# Fitting an antibody to a charged helical site on a DNA-binding protein

The site on this DNA-binding protein poses a mixed chemical problem: small hydrophobic side chains on its helices lie among acidic and basic ones. An antibody Fv has to cover the nonpolar surface while finding partners for any charges it shields from water. Every structure and binding outcome described here is computed, not measured.

Target sequence: MNQKTLEDVIKTVRVAVVADVCGVSQRAIYKWMDNGKLPRTEYTGETNYAEKIALASNGLFSADAILTIGRNKTTTKKLMGVDS

Starting Fv: VH: EVQLVESGAEVKKPGSSVKVSCKASGGTFSWGIISWVRQAPGQGLEWMGRIIIKFGQTRYAQKFQGRVTITADESTSTAYMELSSLRSEDTAVYYCARVQYYYGIIILDYWGQGTTVTVSS VL: QSALTQPASVSGSLGQSVTISCTGTSSDVGDGNYVSWYQQHPGKAPNLMIYDTNRYPGVSNRFSGSKSGNTASLTISGLQAEDEADYYCSSDLNGVKVVFGGGTKLTVL

The two are predicted to dock like this:
């Protein structure tokens, strides 16, 4: 199975819905999609964004699956370099 | 199967507050999202707000901002809507309804039976 | 205040079709927003019928939804006596909030 990106997950749920449930701006959501990962505070456990996105997906994605995407993306982004 | 049971009818004086309860069964309450919708006699439906229960996170319709408070108690699987500074115009049936994000679309798929609140002097 | 405009009433004869309109603006019905339809019989809570242009599971195929520009429409074909009810459209306001239309009373003749 091809890996899902964070952009794929967020577009499935809708940007506006993710922004609303996470309590952040839509601009922040676009930055998450561009980075391919949630903010650092999510991975330290300070925020609950992955759980909120999972809830808004109506069971299509688990919070753990969403977090796993971002951990793998950090490795992938380093390998691709700084093109943007 | 999800069931939503609301508290009984209330008669209130202007200037007071009312708190309607909505007890959920047949699902996982802490994963739920509950909206409140009212309907004045002979009038249409009016969305008041919602709570994402697990996080205590609320959104309110602008009309009710400052007068409505929506809360939940996970230990009793019960959501609450409190409306303050009551006026005669607040006479209505108050429904709770379960919210789902159905492929990102907000739908209200299970409804309580409604609670009649009458505000009179 | 209702943000979405519906006709106050419509009527149709048994076996015929009716269409109920729900008109708003680009900010509540237009692109980026989803309109749903609810049926309410007297003394009962509303029931979800249509989400966007799709039937909710278990809803008869006599009910269909469509949207063009800033107007959503509910069409009921093959009218039956039990279709006599109030019908409300709603917008999810781009996934943020909900607003209902004023409601339409359907009378089956």
């Amino acid at each position: 199975m091809n890996q899902k990106t964070l952009e794929d997950v967020i577009k499935t749920v809708r940007v506006a819905v993710v922004a609303d449930v996470c309590g952040v701006s839509q601009r922040a959501i676009y930055k998450w999609m561009d980075n391919g990962k949630l903010p650092r505070t999510e991975y330290t456990g300070e925020t609950n964004y992955a759980e909120k996105i999972a809830l808004a997906s109506n069971g299509l994605f688990s919070a753990d699956a969403i977090l796993t995407i971002g951990r793998n993306k950090t490795t992938t982004k380093k390998l691709m370099g700084v093109d943007s | 199967e999800v069931q939503l049971v609301e508290s009984g009818a209330e008669v209130k004086k202007p200037g007071s507050s009312v708190k309607v309860s909505c007890k959920a069964s047949g699902g996982t309450f802490s994963w739920g999202i509950i909206s409140w919708v009212r309907q004045a006699p002979g009038q249409g439906l009016e969305w008041m707000g919602r709570i994402i229960i697990k996080f205590g996170q609320t959104r309110y319709a602008q009309k009710f901002q400052g007068r409505v408070t929506i809360t939940a108690d996970e230990s009793t699987s019960t959501a609450y809507m409190e409306l303050s500074s009551l006026r005669s115009e607040d006479t209505a049936v108050y429904y709770c309804a379960r919210v789902q994000y159905y492929y990102g679309i907000i739908i209200l798929d299970y409804w309580g039976q409604g609670t009649t609140v009458t505000v009179s002097s | 205040q209702s943000a979405l405009t519906q006709p106050a009433s419509v009527s149709g004869s048994l076996g015929q079709s009716v269409t109920i309109s729900c008109t708003g603006t680009s900010s509540d019905v237009g692109d980026g927003n989803y309109v749903s339809w609810y049926q309410q019989h007297p003394g009962k809570a509303p029931n979800l019928m249509i989400y966007d242009t799709n039937r909710y599971p278990g809803v008869s195929n006599r009910f269909s939804g469509s949207k063009s520009g800033n107007t959503a429409s509910l069409t009921i074909s093959g009218l039956q006596a039990e279709d006599e009810a109030d019908y409300y459209c709603s917008s999810d306001l781009n996934g943020v909030k909900v607003v209902f239309g004023g409601g339409t009373k359907l009378t089956v003749l």

Numbering is sequential along each chain, not by an antibody scheme. At the start, heavy-chain CDR-H2 faces target D20, V21, E51 and K52, CDR-H3 reaches target V17 and A56, and the light chain gathers around target R14. Each mutant is made from and compared with the template, the best design so far.

## The heavy-chain loops and neighbouring CDR-L3

The first replacement evaluated is heavy-chain Y101S, and the result is a looser predicted binder than the template. The CDR-H3 tyrosine lies against target V17, V21 and A56. Serine keeps only A56, adding a hydrogen bond to its backbone, while heavy-chain I106 meets V17. These contacts probably cannot make up for the ring's broad hydrophobic cover.

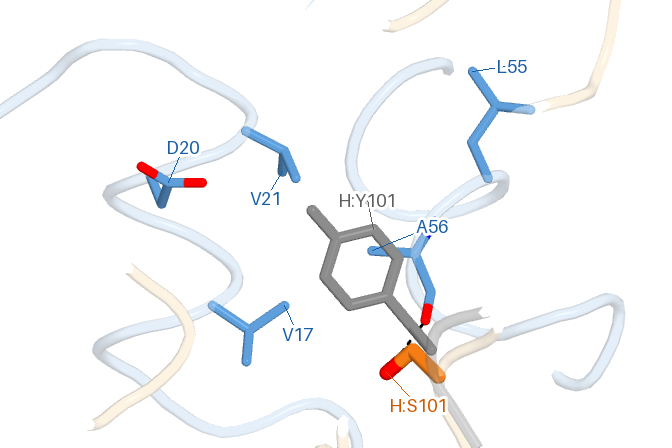
Heavy-chain Y101S beside target V17, V21 and A56, with the old side chain gray, the new one orange and target residues blue. These views use one predicted model apiece and draw its polar contacts as dashes; some don't hold up in repeat predictions, and the text doesn't count them.

The binder is changed by heavy-chain Y103I and light-chain N94S, with no net effect on predicted binding. Neither side chain at heavy-chain 103 engages the target steadily. In CDR-L3, asparagine rests on target A16, whereas serine only grazes R14, A16 and V17. Little seems to be at stake, and the template stays.

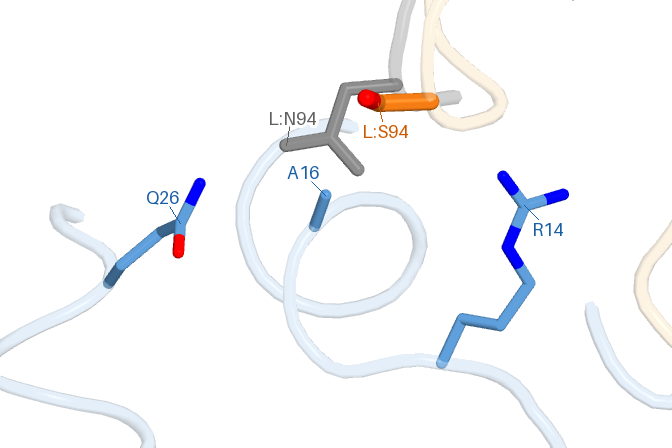
Light-chain N94S with target R14, A16 and Q26.

Pairing heavy-chain Q57H with light-chain N94Y severely compromises predicted affinity. Glutamine hydrogen-bonds to target K52 and the backbone of D20 and V21; histidine keeps only the D20 bond. The light-chain tyrosine also loses close contact with target A16. A rigid ring may be a poor substitute for the flexible glutamine, although either replacement could contribute.

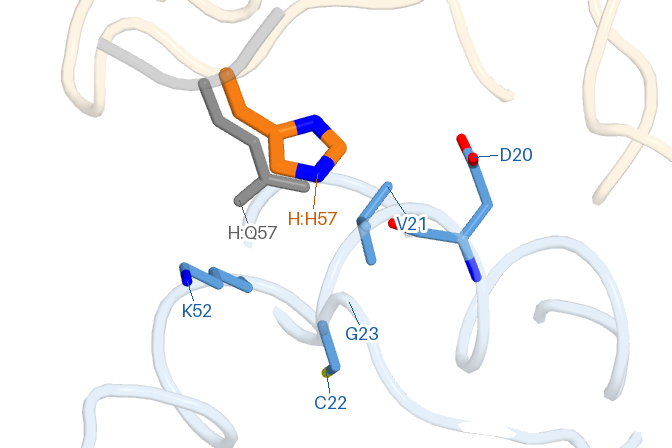
Heavy-chain Q57H with target D20, V21 and K52.

For the mutant carrying heavy-chain K54R and light-chain G95Y, modelled binding strength shrinks. Arginine preserves the salt bridge to target E51. Tyrosine settles against target R14, A16 and V17, where glycine made little contact, and light-chain V96 reaches target D20. These apparent gains leave the decline unexplained.

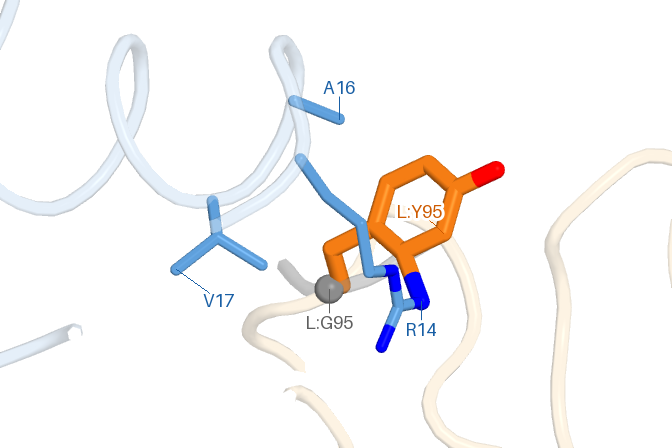
Light-chain G95Y with target R14, A16 and V17.

## Around target R14 and the light-chain rim

Next under evaluation are heavy-chain G104R and light-chain Y34K, which give a looser predicted binder. The backbone hydrogen bond from heavy-chain 104 to target R14 survives, but the new arginine presses a like charge against R14. Lysine gives up the tyrosine's contact with that residue, and heavy-chain Q100 loses its hydrogen bond to target N58. Repulsion and lost packing are both plausible causes.

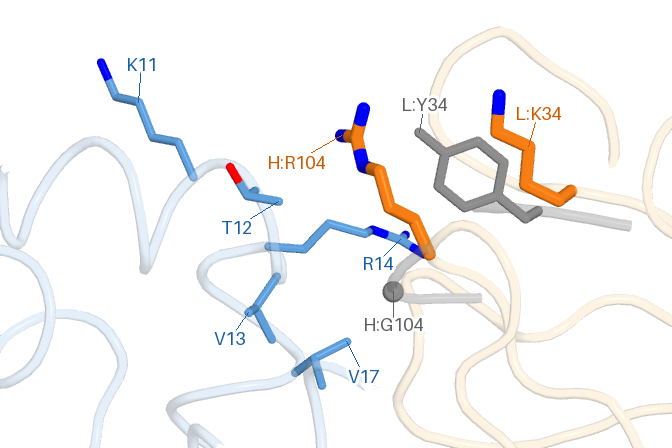
Heavy-chain G104R and light-chain Y34K with target T12, V13 and R14.

Light-chain K97T leaves computed binding essentially unchanged. Neither lysine nor threonine holds a steady target contact. Elsewhere, light-chain V96 meets target D20 and heavy-chain Q100 loses its bond to target N58, shifts that may be minor or may cancel. The replacement is not kept.

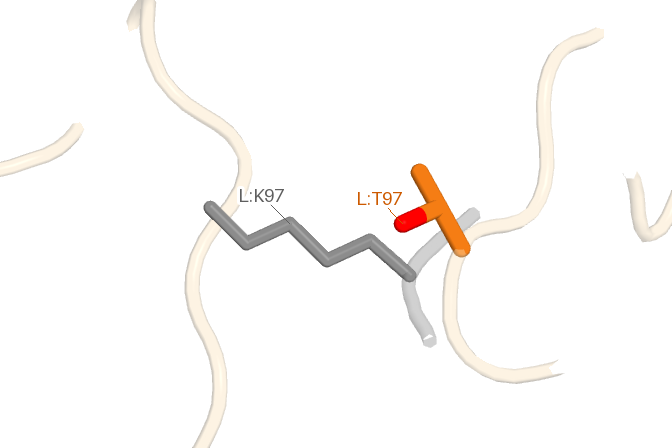
Light-chain K97T, with no target residue near enough to draw.

## CDR-H2 and the target's helices

The heavy-chain F55P replacement sharply reduces predicted affinity. Phenylalanine lies across target N48, E51 and K52, whose side chains offer carbon surface despite their polar tips. With proline, the complex cannot be placed reliably, so its contacts are unknown. Losing the aromatic ring and constraining the loop's backbone could both matter.

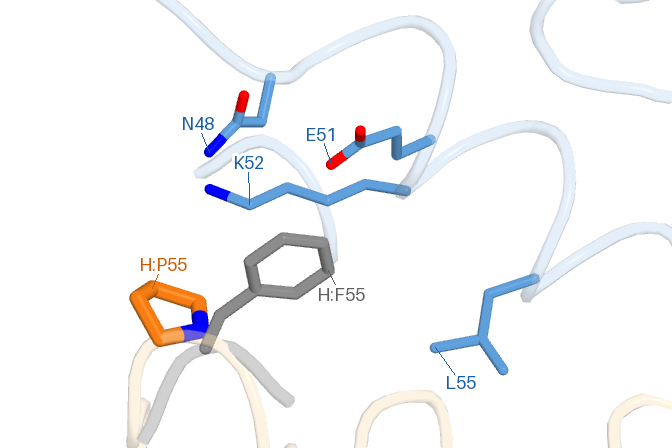
Heavy-chain F55P with target N48, E51, K52 and L55.

For the heavy-chain R50Y mutant, expected binding strength falls steeply. Arginine forms a salt bridge with target D20, whereas tyrosine offers a neutral hydrogen bond. The carboxylate still has a partner, which suggests that positive charge is what this position needs.

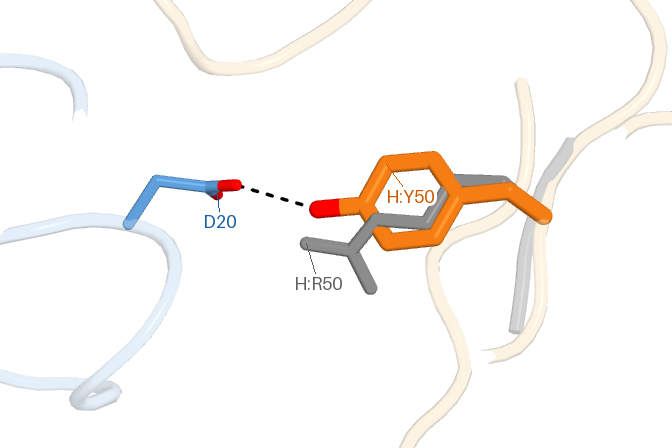
Heavy-chain R50Y with target D20.

## The target's stretch from T12 to Q26

With light-chain Y34W and N94I under evaluation, the binder is predicted to hold more loosely than the template. Tryptophan rests on target R14 as tyrosine does, but isoleucine only brushes target A16 and Q26. Heavy-chain Y101 gains a hydrogen bond to target D20. The weaker A16 contact is an incomplete explanation, since the earlier mutant containing N94S tolerates a similar loss.

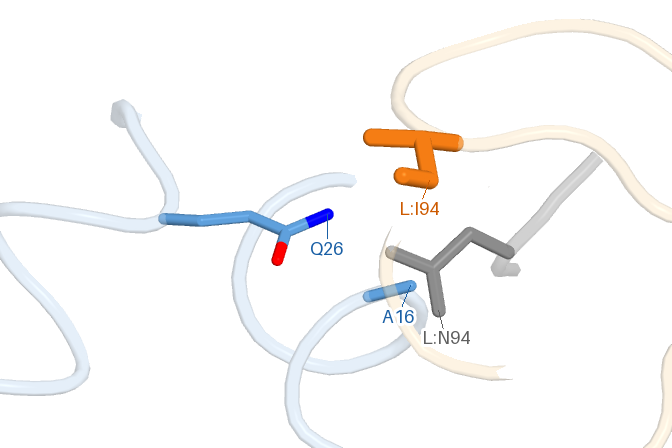
Light-chain N94I with target A16 and Q26, the old binder superimposed on the new pose.

The binder is changed by heavy-chain G104Y, and predicted binding is impaired. Tyrosine retains the backbone bond to target R14 and adds contacts with T12, V13 and S57, so the contacts do not explain the loss. Taken with the mutant containing G104R, this suggests that the loop prefers glycine's small size or backbone freedom.

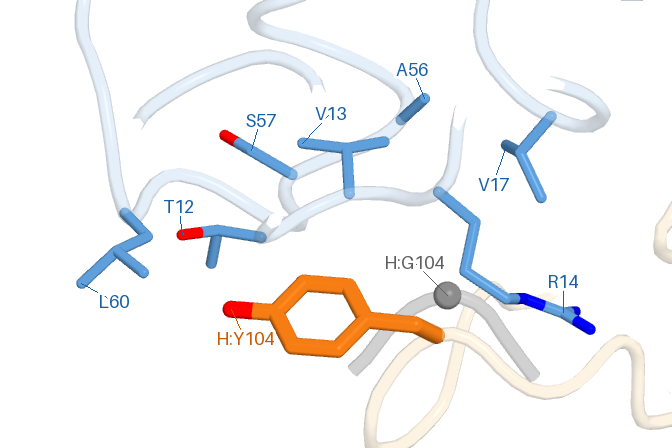
Heavy-chain G104Y with target T12, V13, R14 and S57.

The heavy-chain R59L replacement compromises modelled affinity. Like heavy-chain R50, this arginine forms a salt bridge with target D20, which leucine scarcely reaches. The aspartate appears to favor having both cations nearby, and a shorter, nonpolar side chain offers its charge nothing.

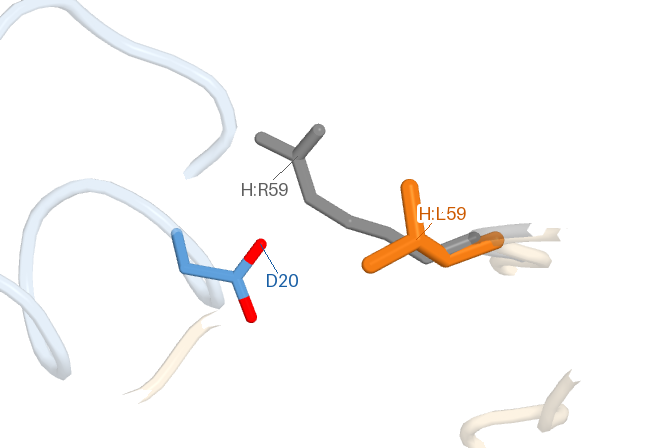
Heavy-chain R59L with target D20.

## CDR-L1, CDR-L3 and adjoining CDR-H3

For the light-chain G32I mutant, predicted binding strength grows. Glycine's backbone hydrogen bond to target R14 disappears, and isoleucine makes no lasting target contact. Elsewhere, heavy-chain Y101 gains a backbone bond to target N58 as heavy-chain Q100 loses its own bond there. Heavy-chain Y103 meets target T12, and light-chain V96 meets target D20. The benefit seems indirect, perhaps a change in how the loops sit. This mutant becomes the template.

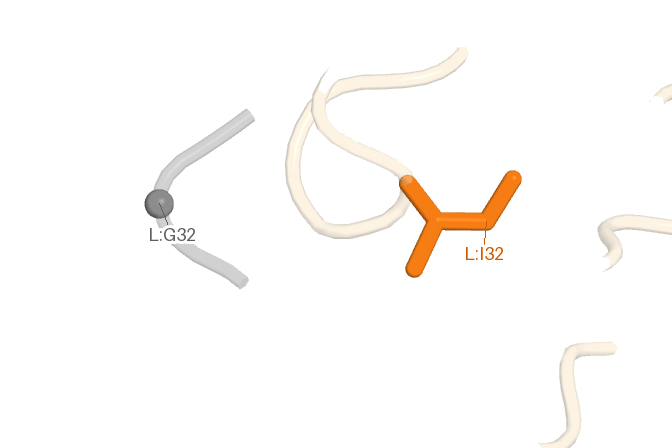
Light-chain G32I, the old binder superimposed on the new pose, with no target residue near enough to draw.

Heavy-chain I107T and light-chain V96K are evaluated together, giving a tighter predicted binder than the template. Heavy-chain 107 has no steady target contact before or after. Lysine lies against target D20 as valine does, possibly adding favorable charge, though no salt bridge appears. Heavy-chain Q100 rests against and again hydrogen-bonds to target N58, and light-chain N94 bonds to target Q26. Neither replacement can be credited alone, and both enter the template.

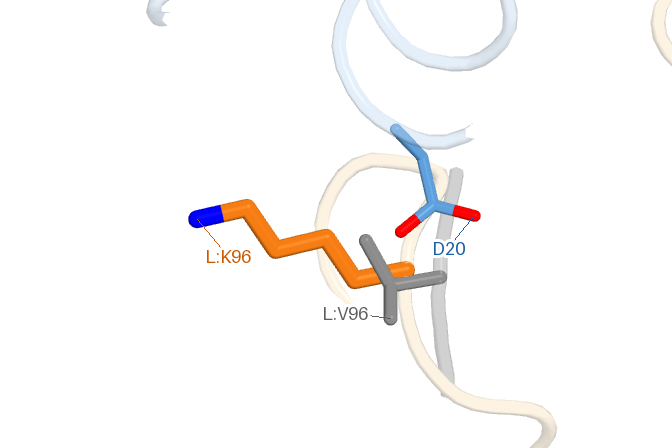
Light-chain V96K with target D20.

## The aromatic contacts and their surroundings

The binder is changed by heavy-chain Y101R and Y103F, and a large predicted impairment follows. Arginine still touches target V17 and A56 but loses the backbone bond to N58. Phenylalanine only skims target T12 and L60, where the template's tyrosine sits closely. Placing a charge on a hydrophobic patch is probably costly, though the two effects cannot be separated.

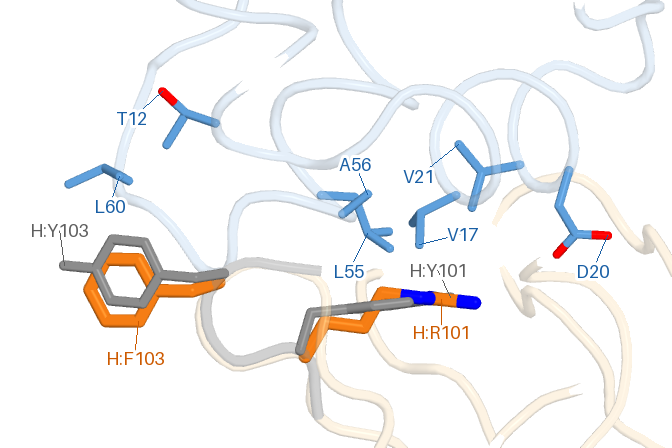
Heavy-chain Y101R and Y103F with target T12, V17, A56 and L60.

The heavy-chain F55W replacement spares predicted affinity. Tryptophan covers target N48, E51 and K52 just as phenylalanine does. This surface seems to accept either aromatic face without rewarding the larger one, so the template keeps phenylalanine.

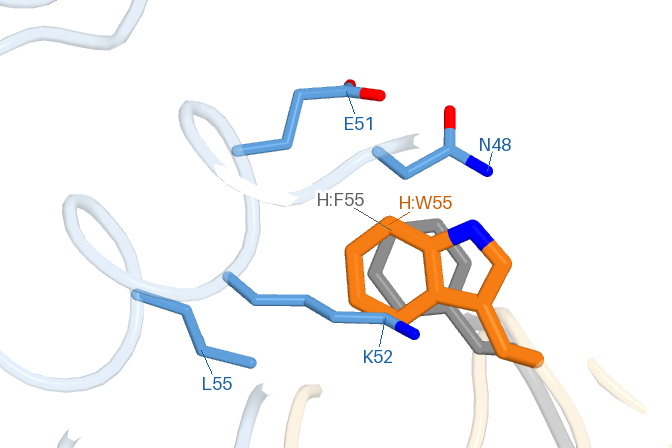
Heavy-chain F55W with target N48, E51, K52 and L55.

For the mutant combining heavy-chain K54N and light-chain Y34I, computed binding strength shrinks. The short, neutral asparagine loses the salt bridge to target E51, while isoleucine maintains contact with target R14. The missing charge pair is the more visible explanation, but removing the aromatic ring may also count.

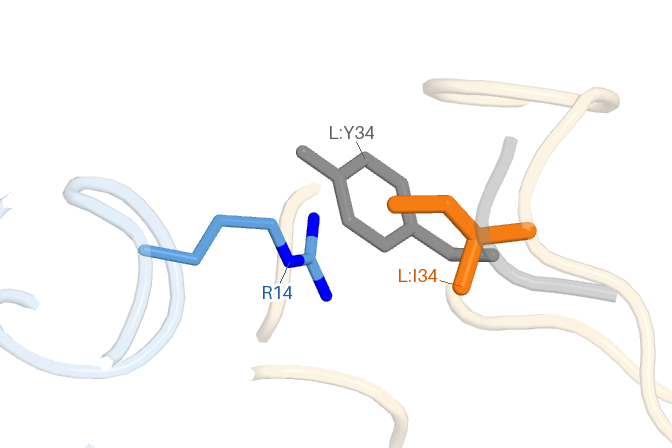
Light-chain Y34I with target R14.

Evaluating light-chain L93I gives a binder predicted to be about as tight as the template. Neither isomer makes steady contact with the target, which fits a neutral exchange. The template retains leucine.

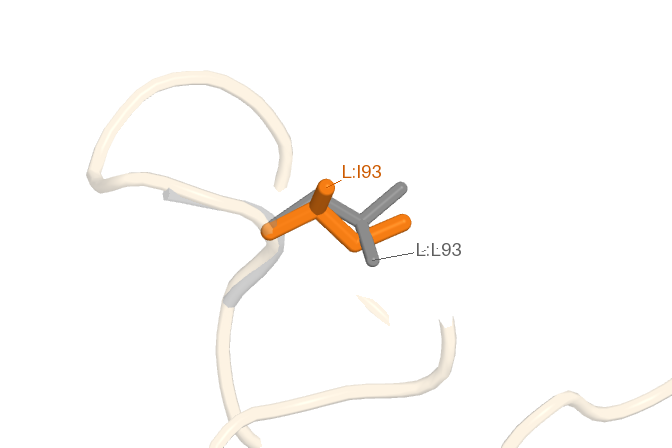
Light-chain L93I, with no target residue near enough to draw.

## The whole interface

The best design carries light-chain G32I and V96K with heavy-chain I107T. It is predicted to bind far better than the starting Fv, and its interface is modelled with confidence.

Final Fv: VH: EVQLVESGAEVKKPGSSVKVSCKASGGTFSWGIISWVRQAPGQGLEWMGRIIIKFGQTRYAQKFQGRVTITADESTSTAYMELSSLRSEDTAVYYCARVQYYYGIITLDYWGQGTTVTVSS VL: QSALTQPASVSGSLGQSVTISCTGTSSDVGDINYVSWYQQHPGKAPNLMIYDTNRYPGVSNRFSGSKSGNTASLTISGLQAEDEADYYCSSDLNGKKVVFGGGTKLTVL

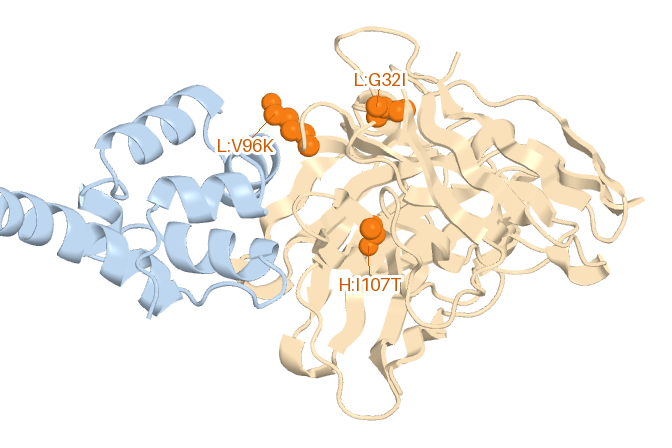
The final complex, with the target pale blue, the binder pale orange and side chains that differ from the start as orange spheres.

The predictions favor matched charges: arginines at heavy-chain 50 and 59 for target D20, and lysine at heavy-chain 54 for target E51. Target R14 sits with light-chain Y34, the backbone of heavy-chain G104 and light-chain D92, whose salt bridge is never tested by replacement. Heavy-chain Q57 supplies hydrogen bonds to target K52 and the V21 backbone.

For packing, they favor tyrosine at heavy-chain 101 over target V17 and A56, and an aromatic ring at heavy-chain 55. Around this core, they prefer isoleucine at light-chain 32 and the combination of light-chain K96 with heavy-chain T107, which may act largely through neighbouring residues.

They argue against removing the salt bridges, putting proline at heavy-chain 55, placing a small polar or a charged residue at heavy-chain 101, or adding bulk at heavy-chain 104. At this site, extra contacts alone do not ensure stronger predicted binding.